# A nanobody against an IS110-like transposase domain

The target, a bacterial protein containing an IS110-like transposase N-terminal domain: MTTRQRSTSSSTDPPVRREVVLGVDTHGEVHVAAVVSLLGKVLGTESFPATAVGYRRLLVWARKLGTVRRAGVEGTGTFGGGLSRYLLAQQIQVFEVNRPL

The starting nanobody (VHH): QVQLVESGGGLVQTGDSLRLSCAASGRTSSLFKMGWFRQAPGKERELVAAIGRGGSYIYYADFAKGRFTISRDNAKNMLYLRMSSLKPEDTAVYYCAARGFGSITGDVSTVDYWGQGTQVTVSS

The two are predicted to dock like this:
Amino acid sequence: MTTRQRSTSSSTDPPVRREVVLGVDTHGEVHVAAVVSLLGKVLGTESFPATAVGYRRLLVWARKLGTVRRAGVEGTGTFGGGLSRYLLAQQIQVFEVNRPL
Amino acid sequence: QVQLVESGGGLVQTGDSLRLSCAASGRTSSLFKMGWFRQAPGKERELVAAIGRGGSYIYYADFAKGRFTISRDNAKNMLYLRMSSLKPEDTAVYYCAARGFGSITGDVSTVDYWGQGTQVTVSS
Repeated sequence: MTTRQRSTSSSTDPPVRREVVLGVDTHGEVHVAAVVSLLGKVLGTESFPATAVGYRRLLVWARKLGTVRRAGVEGTGTFGGGLSRYLLAQQIQVFEVNRPL
Repeated sequence: QVQLVESGGGLVQTGDSLRLSCAASGRTSSLFKMGWFRQAPGKERELVAAIGRGGSYIYYADFAKGRFTISRDNAKNMLYLRMSSLKPEDTAVYYCAARGFGSITGDVSTVDYWGQGTQVTVSS
């Protein structure tokens, strides 16, 4: 049994996908995103434009790797504000990761 | 896992400049924030500066503002600290530090990886 891929059974409930956490390092022009398992394994990293289209692409990409319920976003009041508002509108809990380290 | 190796420390005079380097190796794509800490004899380790993966997020401790510059080259997996106008109170062991994306899930800031440190000594 695997939860990473769907088969052709479109008339039944989809397989339960494992929950992941989205982490985003924000910039003025580009956001660097990572998808992290609940055990802390980085499943993938990718860069996206800091634009409305970029936010959608980021979330589509993250959802290919698992169910996204929470996201850690750097700079929710600055460079990460647009992304944070987008994610909240998508019913994703956002927490701020503005600490230096 | 990630390894961090510092270089560039040494003995310098008050007013000199010095550039510290930190080479990261291993699973460096998992790194989120990197930074420099320092520890003077008899004192607690303190944060000097930090930088986000993209370079837009930058933090400096008050004592470093205007004198130190942190930078990062992700293609070479290098972190730098250029220190200018050095003072005897800057004498310390300087540590490269990194936090991976894997530890992003908590509210607590943590350092996941430490270098072994490089000594900087500033004489008067």

The site combined a largely nonpolar strand surface on the target, including Val21, Gly23, Ala34 and Val36, with a polar edge at Asp25 to His27. Beside these lay the target's Glu74, Phe79 and the loop from Val97 to Leu101. Residues are numbered sequentially along each chain, not by an antibody scheme.

Every structure and binding outcome described here was computed rather than measured. Each candidate carried substitutions made in the reference, meaning the best design so far, initially the starting nanobody.

## The three CDRs across the site

The first candidate had valine in place of Phe101 and leucine in place of Val108, both in CDR3, and was predicted to perform worse than the reference. Phe101 had rested on the target's Ala34, while Val108 only grazed the target's Arg99. The candidate could not be placed confidently; valine may have been too short to reach the strands.

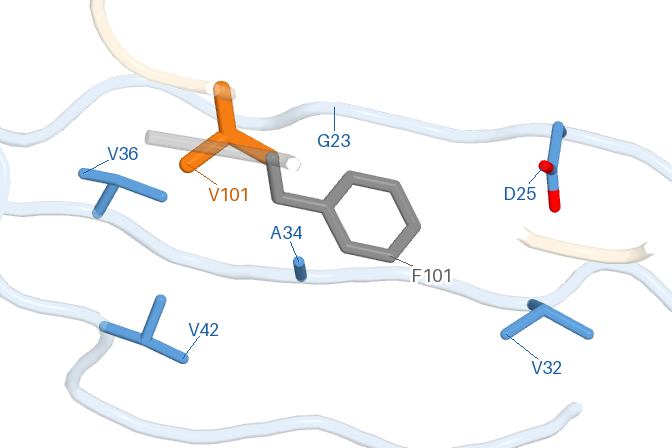
Valine in place of Phe101 near the target's Gly23, Ala34 and Val36, with the old side chain gray, the new one orange and target residues blue. In every panel, a dashed line is a polar contact in that particular model; only those that persist from model to model count as bonds in the text.

With glutamate in place of Arg53 in CDR2 and valine in place of Phe101, the complex showed impaired predicted binding. Arg53 had lain against the target's Asp25 and hydrogen-bonded to it through its backbone. No reliable pose emerged. An acid beside Asp25 could be repelled, though the shortened residue 101 might also explain the result.

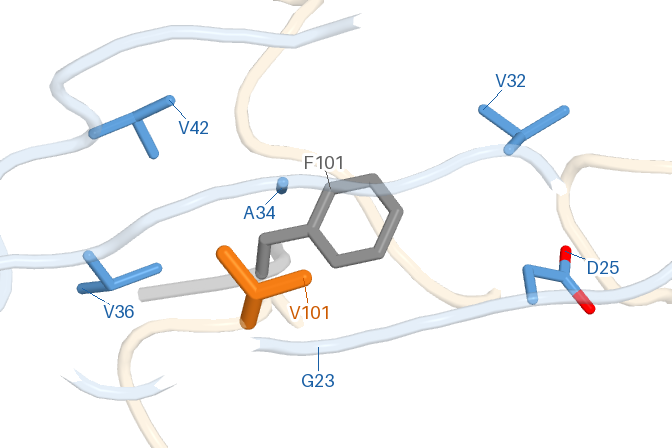
Valine in place of Phe101, with the target's Asp25, Val32 and Ala34.

Lysine in place of Phe32 and phenylalanine in place of Lys33 in CDR1, with methionine in place of Ala50 in CDR2, lowered predicted affinity. Phe32 had covered the target's Asp25 and Val97, and Ala50 its Pro100 and Leu101. Lys33 had formed a salt bridge with the target's Glu74 and a hydrogen bond to the backbone of its Arg99, neither possible for a phenyl ring. The candidate's own binding geometry was uncertain.

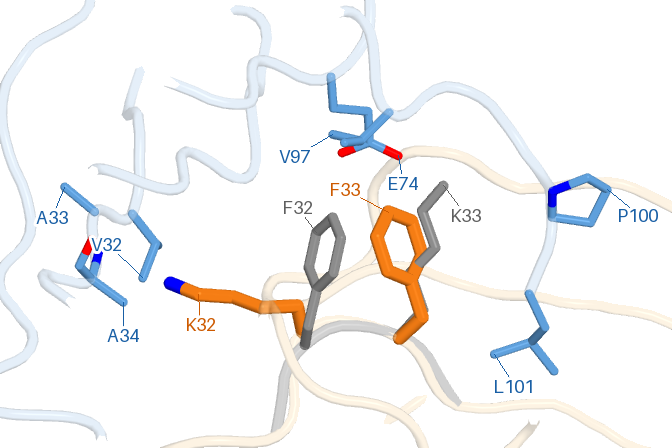
Lysine in place of Phe32 and phenylalanine in place of Lys33, laid onto the reference pose near the target's Glu74 and Val97.

The candidate with tyrosine in place of Phe32, isoleucine in place of Gly54 in CDR2 and leucine in place of Ile104 in CDR3 performed worse in prediction. Gly54 had made backbone hydrogen bonds to the target's Asp25 and His27, and Ile104 had touched its Gly23 and Val97. Without a dependable pose, the three effects could not be separated.

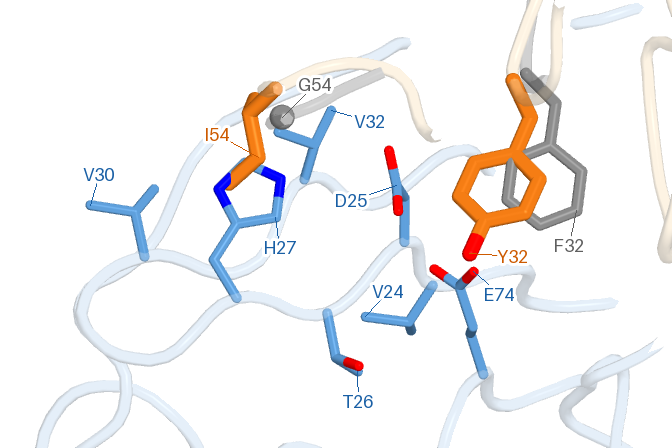
Tyrosine in place of Phe32 and isoleucine in place of Gly54, laid onto the reference pose near the target's Asp25 and His27.

With valine in place of Lys33 and phenylalanine in place of Thr105 in CDR3, modelled binding weakened. Thr105 had only brushed the target's Val21, Arg70 and Phe95. The pose was again unresolved, but valine could not supply lysine's charge or side-chain hydrogen bond, a plausible cost. None of these candidates had replaced the starting reference.

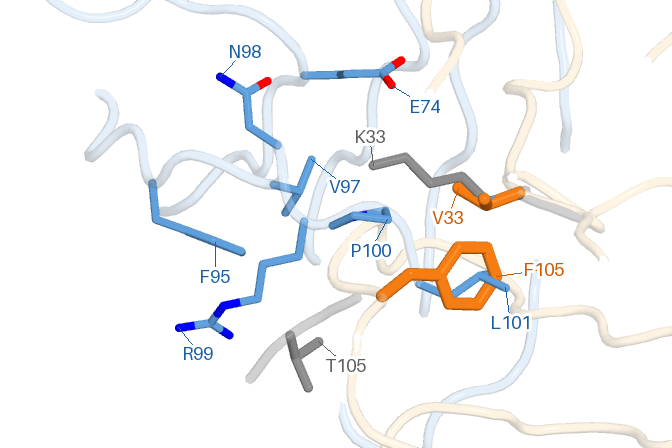
Valine in place of Lys33 and phenylalanine in place of Thr105, laid onto the reference pose near the target's Glu74, Phe95 and Arg99.

## The strand surface and its polar edge

Tryptophan in place of Phe101 and arginine in place of Gly102, both in CDR3, raised predicted affinity greatly. Where phenylalanine had reached only the target's Ala34, tryptophan also covered Gly23, Val24 and Asp25. Glycine and alanine leave room above a strand, which the larger ring probably filled. Arg102 settled against the target's Gly40, which Gly102 had scarcely reached.

The binder's Ile104 and Thr105 also gained the target's Val36, and the binder's Arg99 bonded to the backbone of the target's Leu101, although Ser30 in CDR1 lost its packing on the target's Val42. Both substitutions were carried into the new reference.

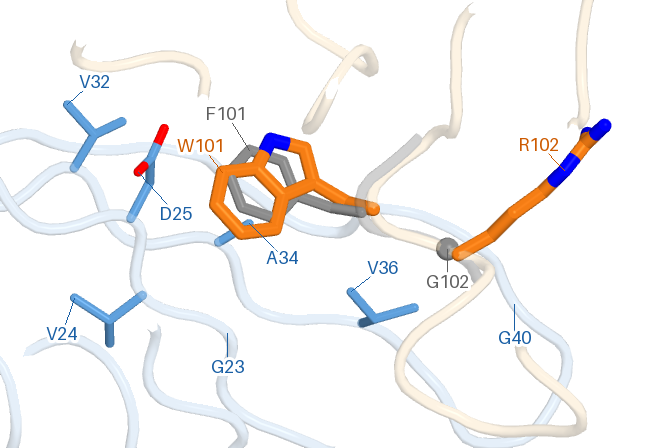
Tryptophan in place of Phe101 and arginine in place of Gly102, with the target's Gly23 to Asp25, Ala34 and Gly40.

The candidate with isoleucine in place of Ser56 in CDR2 and valine in place of Ile104 was predicted to outperform the reference. Ile56 kept serine's contact with the target's Phe79 and added His27, while Val104 kept the target's Val21 and Val36. The binder's Tyr57 left the target's Asn98 and Pro100 for Thr26 and Gly75, hydrogen-bonding to Thr26. Wider coverage of the edge may have helped. This became the reference.

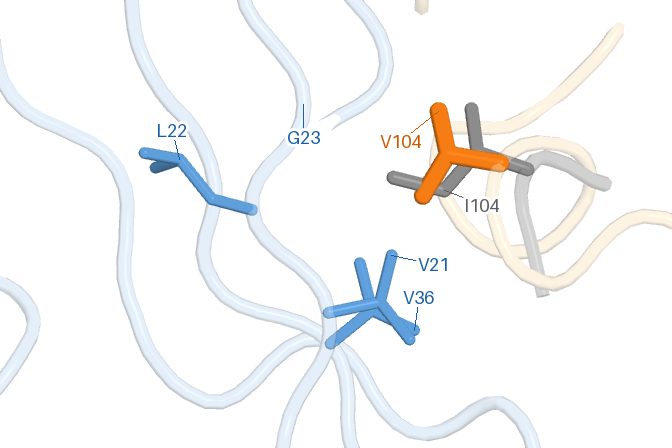
Valine in place of Ile104, with the target's Val21, Gly23 and Val36.

With phenylalanine in place of Ala50 and aspartate in place of Gly54, predicted binding was severely impaired, and the reference stood. Ala50 had sat against the target's Pro100 and Leu101, and the backbone of Gly54 had bonded to its Asp25. No trustworthy pose was found; crowding by the ring and repulsion between the aspartates were both possible.

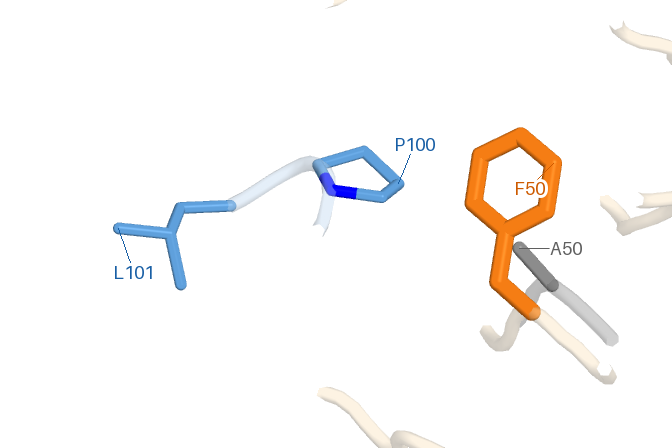
Phenylalanine in place of Ala50, with the target's Pro100 and Leu101.

Leucine in place of Met34 in CDR1 and phenylalanine in place of Trp101 sharply lowered predicted affinity and were not kept. Residue 34 hardly met the target's Leu101 in either form, and the binder's Lys33 gained packing there. Phe101, however, kept only the target's Ala34, giving up Gly23, Val24 and Asp25. This supported the inference that the larger ring mattered, although it had not been changed alone.

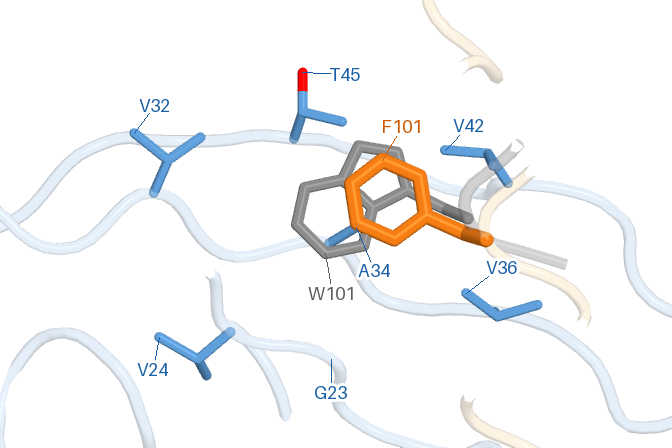
Phenylalanine in place of Trp101, with the target's Gly23, Val24 and Ala34.

The candidate with leucine in place of Gly54, serine in place of Ile56 and leucine in place of Val104 performed better in prediction. Leu54 preserved the backbone hydrogen bond to the target's Asp25 and spread over Asp25, Thr26, His27, His31 and Val32. Even polar residues offer carbon surfaces that leucine can cover.

Ser56 gave up the target's His27 but kept Phe79 and bonded to the backbone of Thr26. Leu104 traded the target's Val21 and Val36 for Val97, and the binder's Tyr57 returned from the target's Thr26 and Gly75 to Pro100. The added packing at 54 was a likely contributor, and all three substitutions entered the new reference.

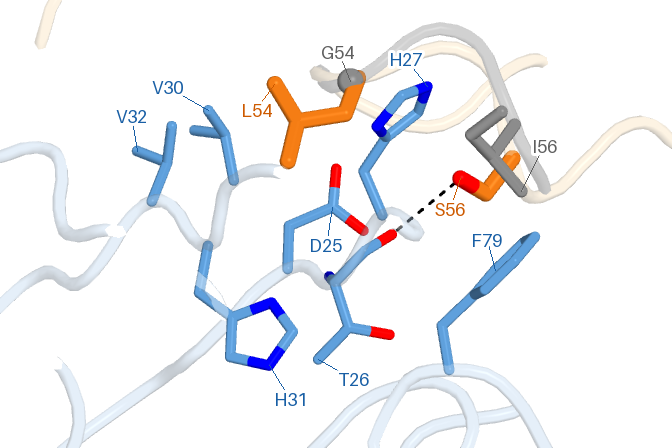
Leucine in place of Gly54 and serine in place of Ile56, with the target's Asp25 to His27, His31, Val32 and Phe79.

## The target's Val97 to Leu101 loop and the flanking surfaces

With lysine in place of Arg99 and glutamate in place of Ser109, both in CDR3, predicted binding was essentially unchanged. The binder's Arg99 had sat near the like charge of the target's Arg99. Lysine eased that approach while keeping the packing and hydrogen bond at the target's Leu101. Glu109 formed a salt bridge with the target's Arg99, which serine had only skimmed. Exposed charge pairs often gain little over contact with water, perhaps explaining the tie. The reference was retained.

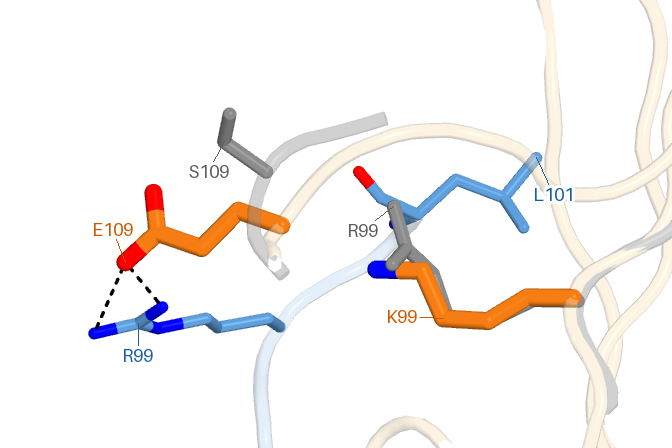
Lysine in place of Arg99 and glutamate in place of Ser109, with the target's Arg99 and Leu101.

Alanine in place of Ser30 and isoleucine in place of Leu54 lowered predicted affinity and were dropped. Residue 30 remained at the fringe of the target's Val42. Ile54 kept the bond to the target's Asp25 but exchanged Thr26 and His31 for Val30, while the binder's Ser56 gained the target's His27. Isoleucine branches closer to the backbone than leucine and apparently fitted this edge less well.

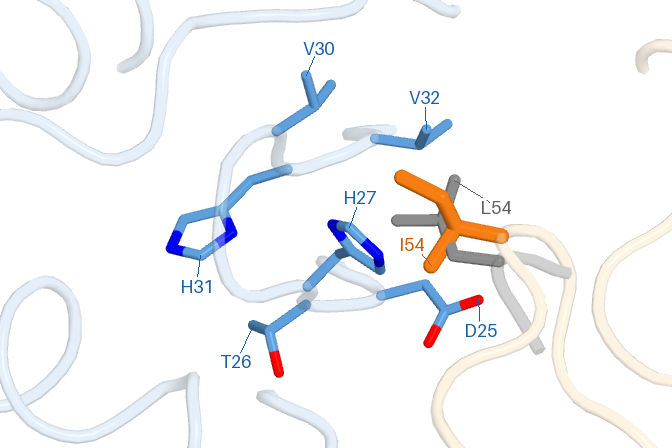
Isoleucine in place of Leu54, with the target's Thr26, His27, Val30 and His31.

The candidate with threonine in place of Tyr57 in CDR2 and glycine in place of Ser103 in CDR3 was predicted to perform far worse than the reference. Tyrosine had spanned the target's Glu74 and Pro100 and bonded to the backbone of Asn98; threonine only bonded to the backbone of Thr26. Residue 103 lost a faint touch on the target's Arg99, and the binder's Ala50 lost the target's Leu101. Tyrosine's reach was probably the larger loss.

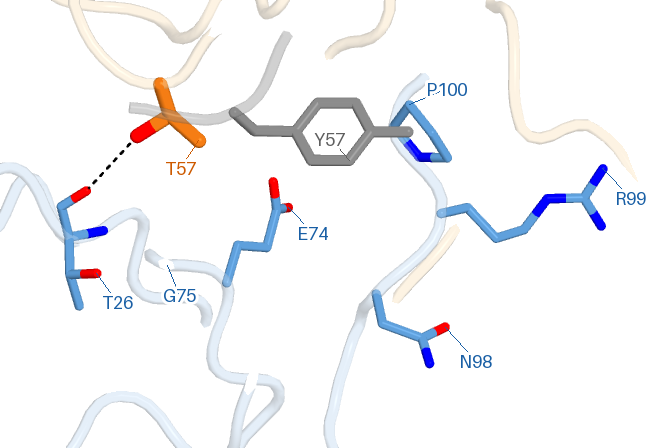
Threonine in place of Tyr57, with the target's Thr26, Glu74, Asn98 and Pro100.

With lysine in place of Phe32 and alanine in place of Trp101, modelled binding fell steeply. The two rings had covered the target's Val97 and its strand surface around Gly23 and Ala34, and both had touched Asp25. No convincing pose remained, consistent with the removal of so much aromatic packing.

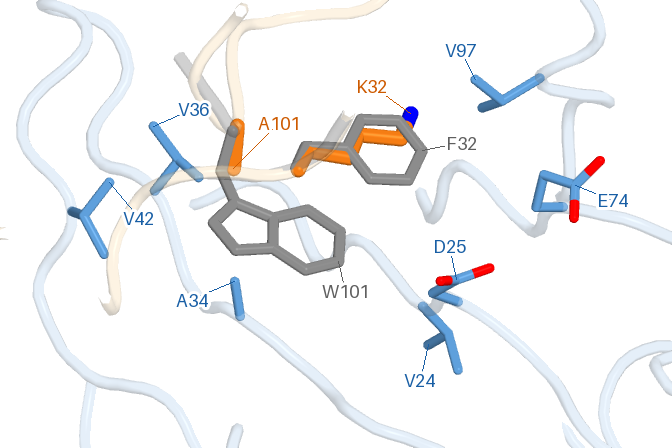
Lysine in place of Phe32 and alanine in place of Trp101, laid onto the reference pose near the target's Asp25, Ala34 and Val97.

Threonine in place of Ser29 in CDR1 and valine in place of Ala50 greatly reduced predicted affinity. Ser29 had been marginal, near the target's Thr45, whereas Ala50 lay against its Pro100 and Leu101. The complex could not be modelled with confidence. As with methionine and phenylalanine, a larger residue at 50 may have lacked room.

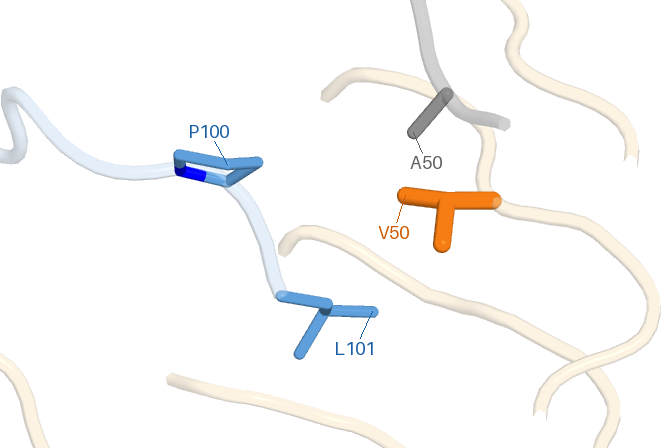
Valine in place of Ala50, with the target's Pro100 and Leu101.

The candidate with isoleucine in place of Leu104 and tryptophan in place of Val108 fared far worse in prediction. Ile104 kept the target's Val97 and added Gly23, and the binder's Thr105 gained the target's Phe95. Trp108 covered the target's Pro100 and Leu101, swapping valine's backbone hydrogen bond to Arg99 for one to Pro100.

However, the binder's Lys33, framework Phe37 and Ala50 lost their respective holds on the target's Arg99, Leu101 and Pro100. The bulky ring may have pried that loop from its established partners.

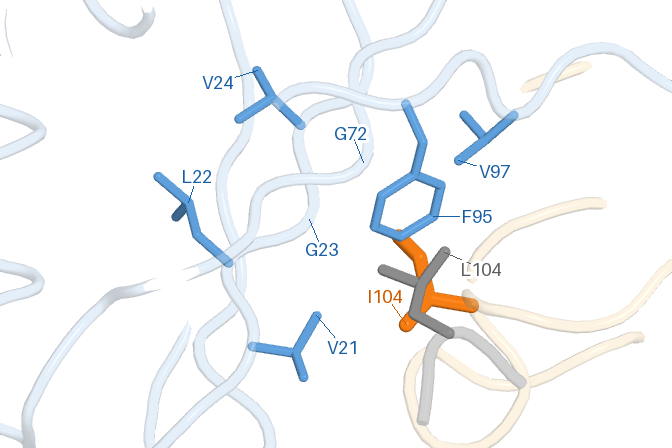
Isoleucine in place of Leu104, with the target's Gly23, Phe95 and Val97.

With threonine in place of Ser56, plus isoleucine in place of Ala98 and aspartate in place of Arg102 in CDR3, predicted binding was strongly impaired. Ser56 had engaged the target's Thr26 and Phe79, Ala98 had just reached its Leu101, and Arg102 had rested on its Gly40. The pose was uncertain, and the earlier contacts did not single out a cause.

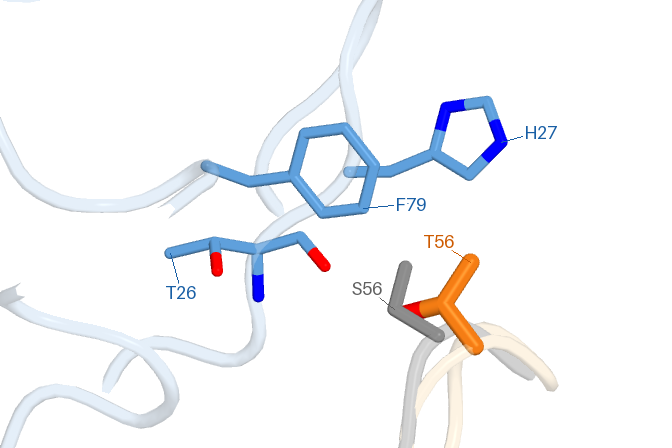
Threonine in place of Ser56, laid onto the reference pose near the target's Thr26, His27 and Phe79.

## The whole interface

The best design was the reference carrying Leu54, Trp101, Arg102 and Leu104, with Ser56 restored. It was predicted to bind far better than the starting nanobody, with a confidently modelled interface.

Its sequence: QVQLVESGGGLVQTGDSLRLSCAASGRTSSLFKMGWFRQAPGKERELVAAIGRLGSYIYYADFAKGRFTISRDNAKNMLYLRMSSLKPEDTAVYYCAARGWRSLTGDVSTVDYWGQGTQVTVSS

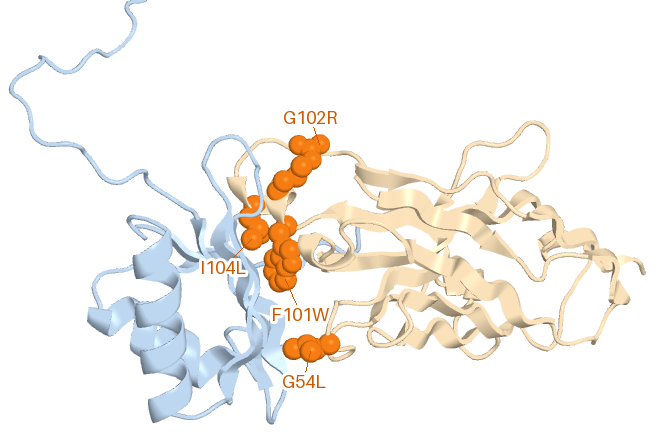
The final complex, with the target pale blue, the binder pale orange and side chains that differ from the start as orange spheres.

Since substitutions always came in groups, preferences at single positions remained inferences. The predictions favored a broad aromatic ring at binder position 101, tryptophan over the target's Gly23 to Asp25 and Ala34, and leucine at 54 along the Asp25 to Val32 edge. The binder's Phe32, Arg102 and an aliphatic residue at 104 accompanied these in the best designs.

Around the target's Val97 to Leu101 loop, the predictions favored keeping the binder's Lys33 as a hydrogen-bond donor, Tyr57 as a long aromatic bridge and Ala50 small, supported by Phe37, Leu47 and Tyr59. An added salt bridge to the target's Arg99 brought no evident gain. The changes to avoid were smaller side chains at binder positions 57 and 101, extra bulk at 50 or 108, and acids at 53 or 54 beside the target's Asp25.